The binder covers a mostly hydrophobic patch on a response regulator from Pedobacter, formed by one face of a helix and the loops beside it, with charged side chains around the rim. The target sequence may represent just one domain of the protein. The binder is a helical miniprotein of 65 residues.

Target: MKRTRAIVVDDDKLVLFIHKIMIEDCRPVWDTDYFPDGQSALDYINAQASKEINFIIFLDISMPGLNGWEMLDELEKNPFYNQMFVVLVTAFNSAEDKIKSARYKQVKAHIAKPFKTNDFNLLKSNESLAPFFENSVSTENIS

Starting binder: QIDFAERFELILEYAKKLKRNGQLDPEVIRALIFAIIKFMERAGASEEDEEEGRRVAREFEELAQ

Here is the predicted structure of the unmutated complex.
């Protein structure tokens, strides 16, 4: 019975545009919201979070203001954090980023910008993220 | 009032940035071309706009060399 919400956060308008096209082609059934900064995304997520909603969050790290690491720190404070599944989306997908991200249990995958069609196939294969790619026929909460 | 030429040029400039950073490989090029095609389909590009999109896609091929 949980709804899925997808969140895309990137301060680069062109990246948001490209990723919007890619995500909506791949998952037109998702309720997806796009944010140009971490604070606006965080405010929205905190306002919407409930036991009834699972989030998949595509999060850019290098943002002005509230950066992606700081946003992850804030998300951890949310009582529904275990229902928030983060995919880090970075320019270089560096070993340093992977090491730092390891301490955030809800970071489930890393993608280098821009999204490529094969990235969605890899996400579908990720055990923690696979439920987001099941179609509307999924009934896992029906008793 | 979509300016397709402006959007295509922005995508082309992004591709040039990726090339300077060593990140413009064939899979990335295909993703950028796919984004152009899907943008045109969803926004209702005219024949003239589609021709411009194909011109930009050819520039991606040149960048890959």
């Amino acid at each position: 019975m949980k709804r899925t919400r997808a969140i895309v956060v990137d301060d680069d308008k062109l990246v948001l545009f490209i990723h919007k096209i890619m995500i909506e082609d791949c998952r037109p059934v998702w309720d997806t919201d796009y944010f140009p900064d971490g604070q606006s995304a965080l405010d929205y997520i905190n306002a919407q979070a409930s036991k009834e909603i699972n989030f998949i969050i595509f999060l850019d790290i290098s943002m002005p203001g509230l950066n992606g690491w700081e946003m992850l720190d804030e998300l951890e404070k949310n009582p529904f954090y275990n229902q928030m599944f983060v995919v880090l989306v970075t320019a270089f997908n560096s070993a340093e980023d992977k090491i730092k991200s390891a301490r955030y249990k809800q970071v489930k995958a890393h993608i280098a910008k821009p999204f490529k069609t094969n990235d969605f196939n890899l996400l579908k294969s990720n055990e923690s993220l696979a439920p987001f790619f099941e179609n509307s026929v999924s009934t896992e909460n029906i008793s | 009032q979509i300016d397709f030429a402006e959007r295509f040029e922005l995508i082309l400039e992004y591709a040039k940035k990726l090339k300077r950073n060593g990140q413009l490989d064939p899979e990335v090029i295909r993703a950028l071309i796919f984004a152009i095609i899907k943008f045109m389909e969803r926004a209702g590009a005219s024949e003239e706009d589609e021709e411009e999109g194909r011109r930009v896609a050819r520039e991606f091929e040149e960048l890959a060399q």

All structures and binding effects described here are computed predictions, and none has been measured.

At the start, the binder's first helix lies against target Leu14, Val15, Phe17, Ile18 and Pro114, and the loop that follows reaches target Ala91 and Phe92. The second helix runs from target Lys116 across Ile21 and Met22 to the acidic Glu24 and Asp25. Each mutant is made from the best design so far, called the reference, and is compared with it.

The first mutant, Q23L, ranks far worse. In the binder's loop, Gln23 hydrogen-bonds to the backbone of target Ala91 and rests against Phe92. Leucine's side chain cannot form that bond, and the mutant has no reliable placement on the target. The starting design may depend on this polar anchor, though without a trustworthy structure the cause is uncertain.

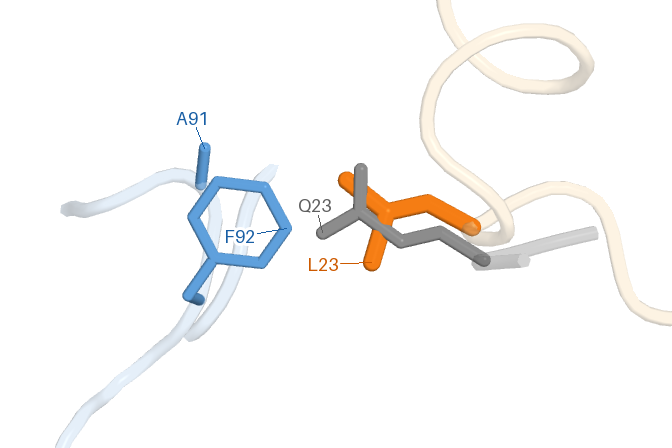
Q23L beside target Ala91 and Phe92, with the old side chain in gray, the new one in orange and target residues in blue. Throughout, dashed lines are the polar contacts of just the one model drawn; the discussion ignores those that don't recur across predictions.

With L18Q+F34S, the modelled interaction gets much weaker. Binder Leu18, in the first helix, covers target Pro114, while binder Phe34, in the second, lies against target Met22 and Asp25. Both become polar, and no convincing complex emerges. Loss of hydrophobic cover is a likely cause, but either edit could be responsible.

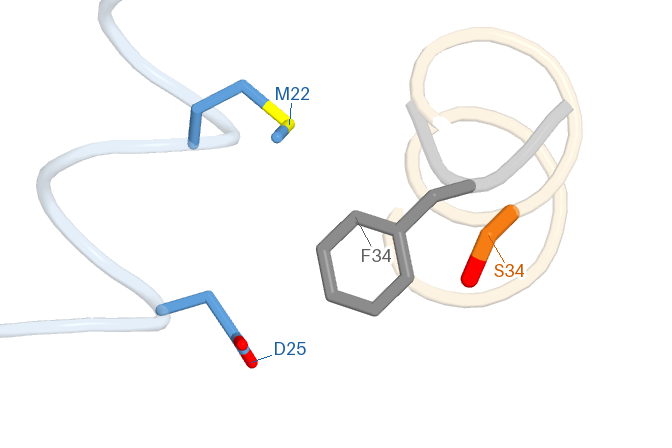
F34S near target Met22 and Asp25, with the mutant laid onto the reference's pose.

L10Q ranks better and becomes the reference. This first-helix position touches target Leu14 as either leucine or glutamine, and elsewhere binder Arg42 loses its hydrogen bond to the backbone of target Ile21. These contacts do not explain the gain. Possibly glutamine suits a partly exposed site, with its methylenes against the target and its amide toward water.

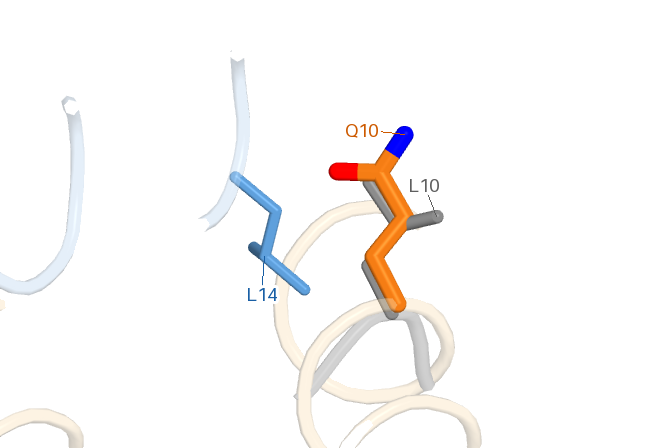
L10Q next to target Leu14.

V28W, early in the second helix, weakens the modelled interaction. Valine sits against target Pro114. Tryptophan keeps that contact and adds packing and a backbone hydrogen bond with target Lys113, and gains elsewhere include a salt bridge from binder Lys17 to target Asp12. However, binder Tyr14 leaves target Ile18 and Pro114, and binder Gln10 leaves target Leu14. The large ring seems to make its new contacts at the expense of the first helix's fit.

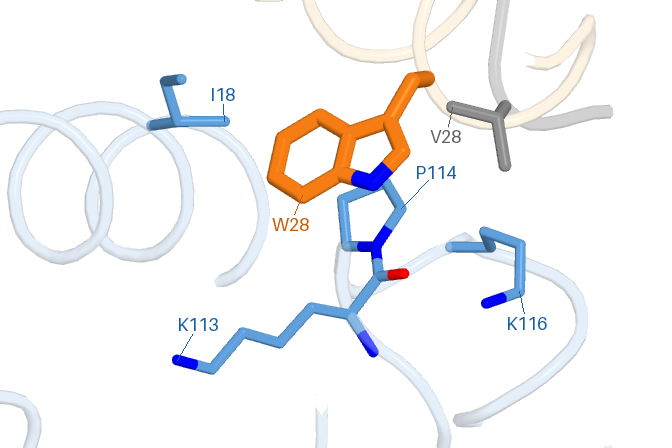
V28W among target Ile18, Lys113, Pro114 and Lys116.

The mutant R7S+F39L ranks far worse. In the reference, binder Arg7 and Phe39 meet target Phe17 from different helices, and Phe39 also reaches target Ile21. Serine makes no lasting contact, and leucine keeps only Phe17. Some neighboring contacts shift as well, with binder Gln10 again parting from target Leu14. Thinner packing around the target's aromatic ring is a plausible cause, though the two edits cannot be separated.

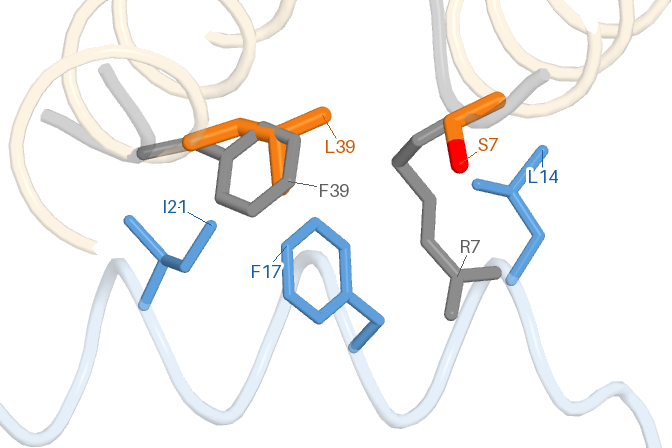
R7S+F39L with target Leu14, Phe17 and Ile21.

For R7N+P26R, the modelled interaction is much weaker. Asparagine loses the contact that binder Arg7 makes with target Phe17, and binder Arg42 loses its packing and salt bridge with target Asp25. Binder position 26 has no stable target contact as either residue. The shorter side chain at 7 may be the problem, but replacing a proline at the start of the second helix could also alter the binder's shape.

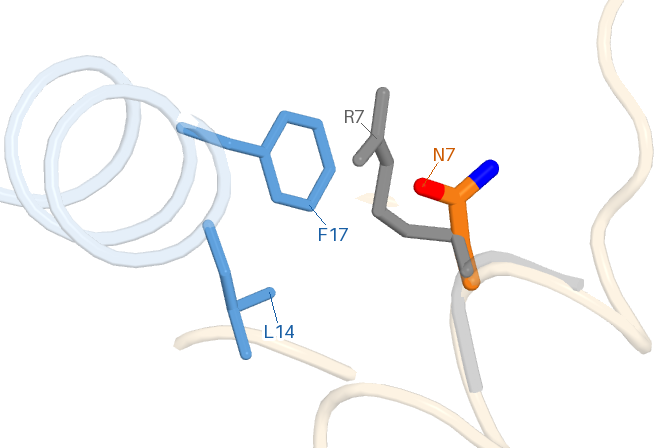
R7N beside target Leu14 and Phe17.

K38I ranks far below the reference. Binder Lys38, in the second helix, lays its hydrocarbon stem against target Ile21 and forms a salt bridge with Asp25. With isoleucine, the binder cannot be placed with confidence. The site probably favors a long side chain with a charged tip, since a branched, neutral one offers the acid nothing to pair with.

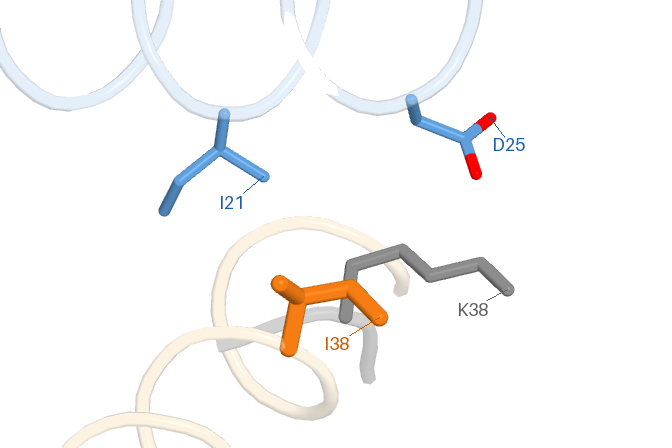
K38I with target Ile21 and Asp25.

A31Y makes the modelled interaction far weaker. The methyl group of binder Ala31, in the second helix, fits against target Lys116, whereas the tyrosine mutant yields no dependable bound structure. A reasonable inference is that the helix passes too close to the target here to accommodate an aromatic ring comfortably.

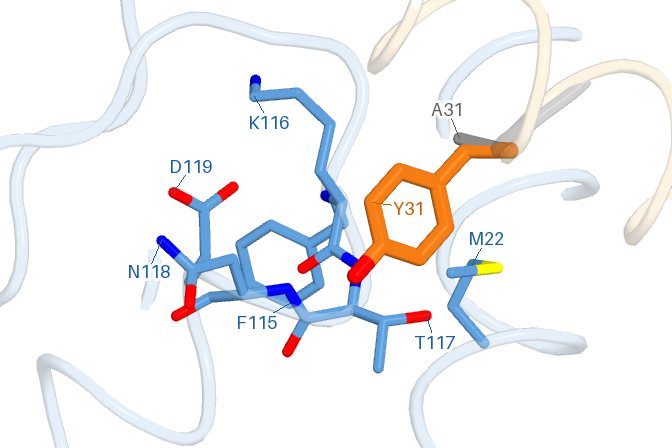
A31Y laid onto the reference's pose, near target Met22, Phe115, Lys116, Thr117, Asn118 and Asp119.

With A35V, the modelled interaction gets stronger, and the edit is carried forward alongside L10Q. Binder Ala35, in the middle of the second helix, only grazes target Ile18 and Ile21, while valine packs against both. Its extra methyl groups appear to fill a hydrophobic gap without displacing other contacts. A small residue that falls just short of a nonpolar surface is often a good candidate for modest enlargement.

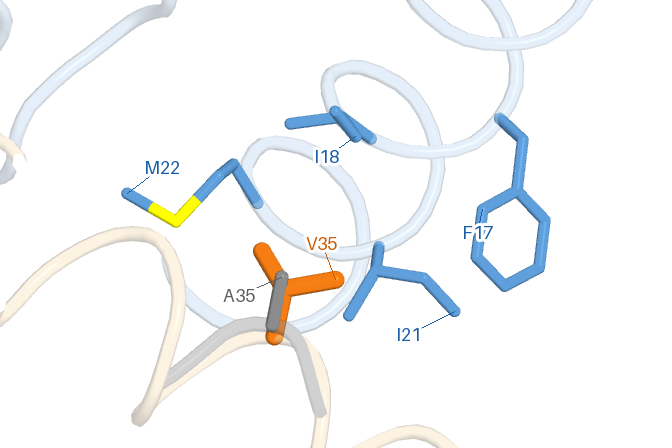
A35V facing target Phe17, Ile18, Ile21 and Met22.

Q10W ranks worse than this new reference. Tryptophan retains the contact of binder Gln10 with target Leu14 and adds one with Lys13, so the extra contact brings no net benefit. Both leucine and tryptophan fare worse here than glutamine, which fits the idea of an edge position that prefers a polar group.

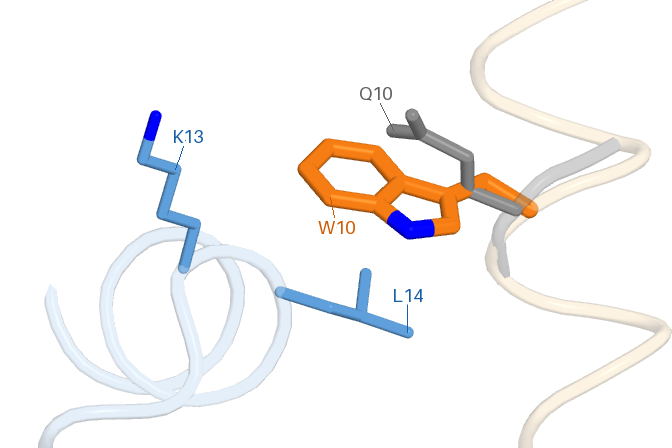
Q10W beside target Lys13 and Leu14.

Q23L+E51R leaves the ranking about where it is, and the reference stays. Binder Leu23 still touches target Phe92 but lacks the hydrogen bond to Ala91. Position 51, in the binder's third helix, has no persistent target contact with either charge. The contrast with the first mutant may mean that the improved interface depends less on the loop, although a contribution from E51R cannot be excluded.

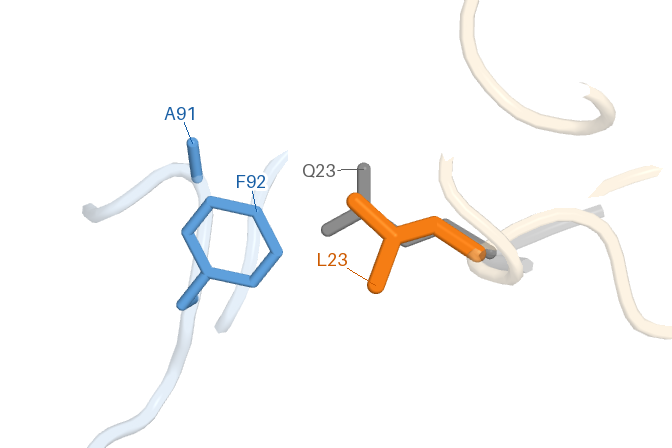
Q23L against target Ala91 and Phe92.

I11M+A43E ranks better, and both edits join the reference. In the first helix, binder Ile11 only brushes target Leu14 and Phe17, whereas methionine settles against both and reaches Ile18. Binder Val35 also gains contact with target Phe17, while binder Arg42 loses its packing against target Glu24. Binder position 43 makes no steady contact before or after. The longer, flexible methionine is the likelier source of the gain, but no mutant tests it alone.

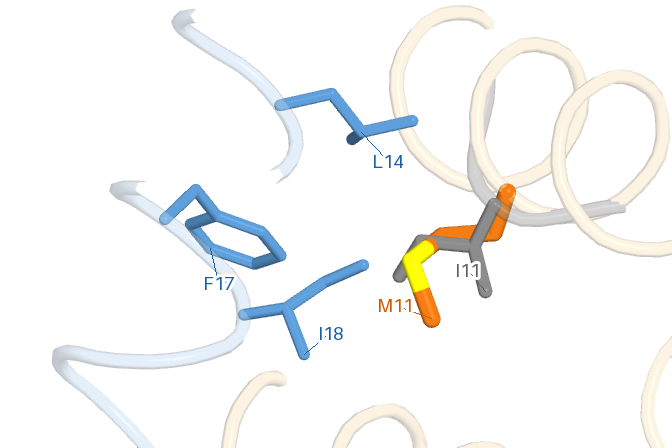
I11M with target Leu14, Phe17 and Ile18.

Q23L by itself now leaves the modelled interaction essentially unchanged and is not kept. Leucine again holds on to target Phe92 without the bond to Ala91, and binder Met11 slips off target Phe17. The edit that costs the starting design so much is therefore tolerated here, perhaps because better packing elsewhere holds the binder in place.

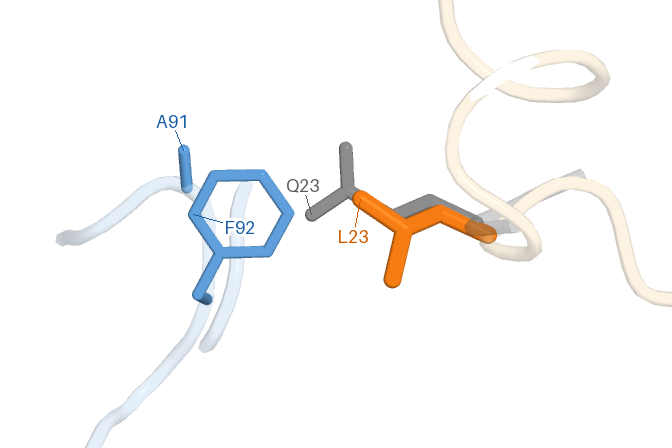
Q23L near target Ala91 and Phe92.

The modelled interaction weakens with R7F+R42K. Phenylalanine at binder position 7 touches target Phe17, as arginine does. Late in the second helix, lysine keeps the salt bridge of binder Arg42 to target Glu24 and avoids its close approach to the like-charged target Lys20, but it loses the packing against Ile21. Binder Met11 and Val35 both lose target Phe17. The lost packing may outweigh any relief of repulsion, though neither edit can be singled out.

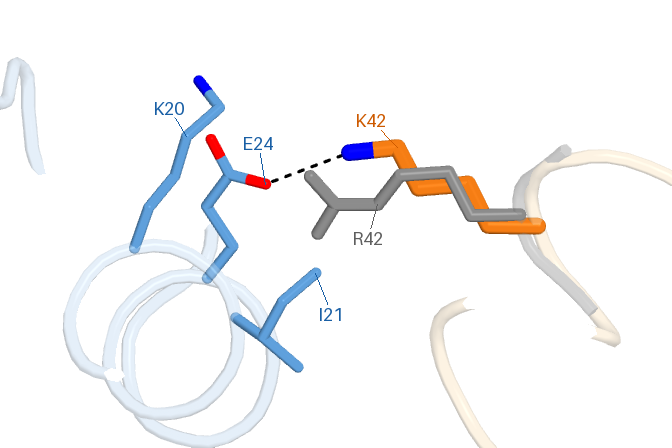
R42K among target Lys20, Ile21 and Glu24.

A31V ranks about level with the reference, so alanine stays. Valine keeps the contact with target Lys116 and adds Met22, and binder Glu27 gains a hydrogen bond to the backbone of target Asn118. In exchange, packing is lost between binder Val28 and target Lys116, and between binder Lys38 and target Asp25. The gains and losses appear to cancel.

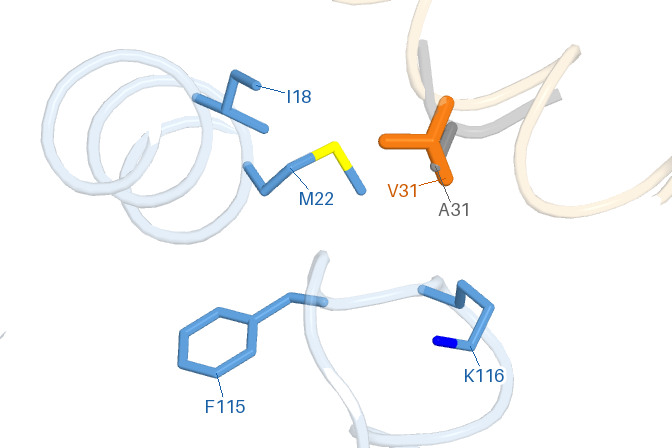
A31V with target Ile18, Met22, Phe115 and Lys116.

R7V+A31W ranks far worse. Valine at binder position 7 still meets target Phe17, and tryptophan at 31 reaches target Thr117 as well as Lys116. Meanwhile, binder Met11, Tyr14 and Phe34 lose target Ile18, Pro114 and Met22, respectively. Together with A31Y, this suggests that a large ring at 31 pushes the surfaces out of register, although R7V may share the cost.

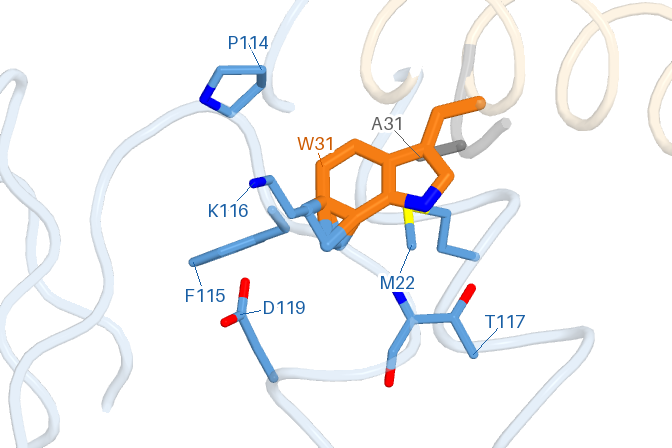
A31W among target Met22, Pro114, Phe115, Lys116, Thr117 and Asp119.

Q23L+A64L makes no appreciable difference to the ranking, and neither edit is retained. Binder Leu23 once more keeps target Phe92 and gives up the bond to Ala91, while binder Met11 loses target Phe17. Position 64, at the end of the binder's third helix, forms no lasting target contact as alanine or leucine. The result mirrors that of Q23L alone on this reference.

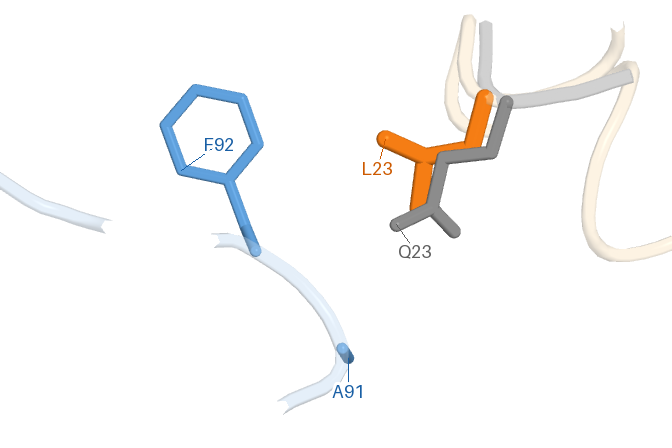
Q23L alongside target Ala91 and Phe92.

A31V+F39A gives a weaker modelled interaction. Binder Val31 again adds target Met22 to its contact with Lys116, and alanine at binder position 39 still touches target Phe17. Binder Met11 loses target Ile18, and binder Lys38 no longer packs against target Asp25. Because A31V alone is neutral on this reference, removing the ring of binder Phe39 is the probable cause: a methyl group can touch the same neighbor while burying much less of it.

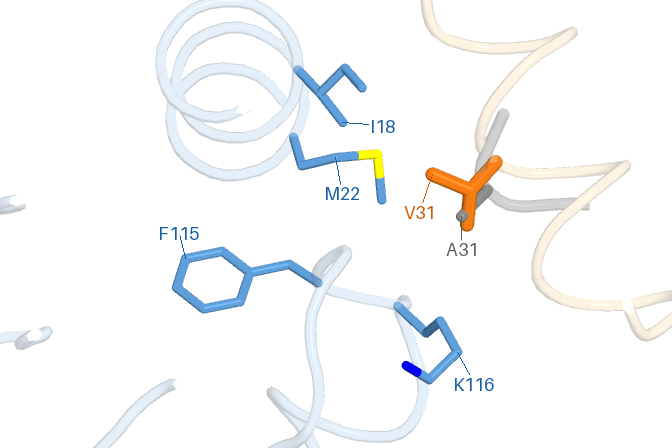
A31V near target Ile18, Met22, Phe115 and Lys116.

K17S ranks much the same as the reference and is not adopted. Neither lysine nor serine at this first-helix position stays in contact with the target, which is consistent with the lack of effect.

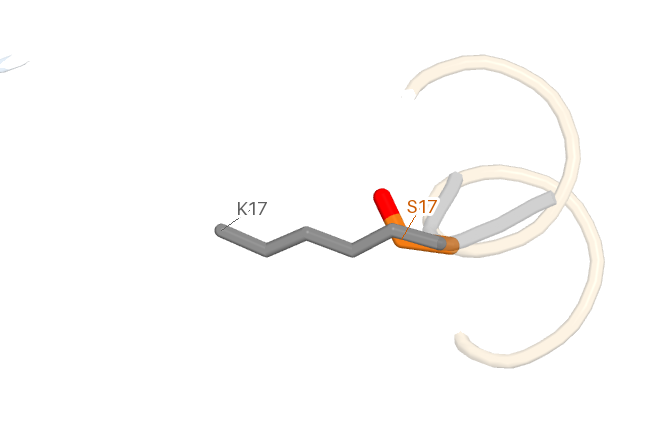
K17S on the binder, with no target residue close enough to be drawn.

The best design overall carries L10Q+I11M+A35V+A43E. It ranks far better than the start, and its interface is predicted with confidence.

Final binder: QIDFAERFEQMLEYAKKLKRNGQLDPEVIRALIFVIIKFMEREGASEEDEEEGRRVAREFEELAQ

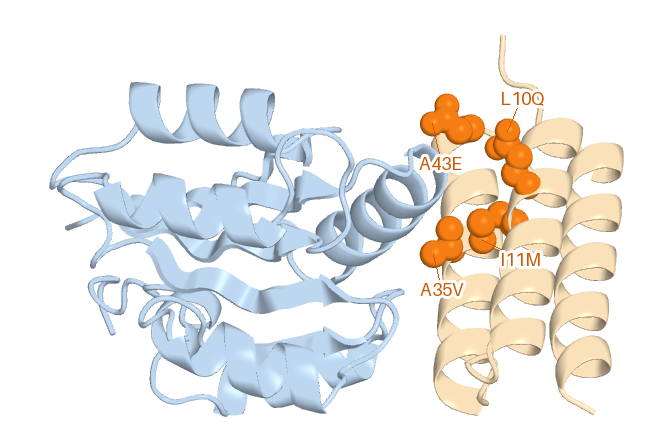
The whole final complex, with the target in pale blue, the binder in pale orange and the side chains that differ from the start as orange spheres.

For this target, the predictions favor close hydrophobic packing over the helix face bearing Leu14, Phe17, Ile18, Ile21 and Met22. On the binder, that means valine at 35 and probably methionine at 11, surrounded by the aromatic Tyr14, Phe34 and Phe39. Binder Leu18 and Val28 cover target Pro114, and binder position 31 does best with a small residue, alanine or valine, against target Lys116.

Around the rim, the predictions favor long side chains with polar ends. Binder Gln10 lies by target Leu14, binder Arg7 by target Phe17, and binder Lys38 and Arg42 pair with target Asp25 and Glu24, although the evidence for both arginines comes from paired edits. The hydrogen bond from binder Gln23 appears dispensable in the improved designs, and edits at binder positions 17, 51 and 64 show little effect.

The changes to avoid are large rings at binder positions 10, 28 and 31, a branched hydrophobic residue in place of Lys38, and probably smaller or more polar replacements for Leu18, Phe34 and Phe39. Modest growth into a gap is predicted to serve better than bulk that gains new contacts by dislodging existing ones.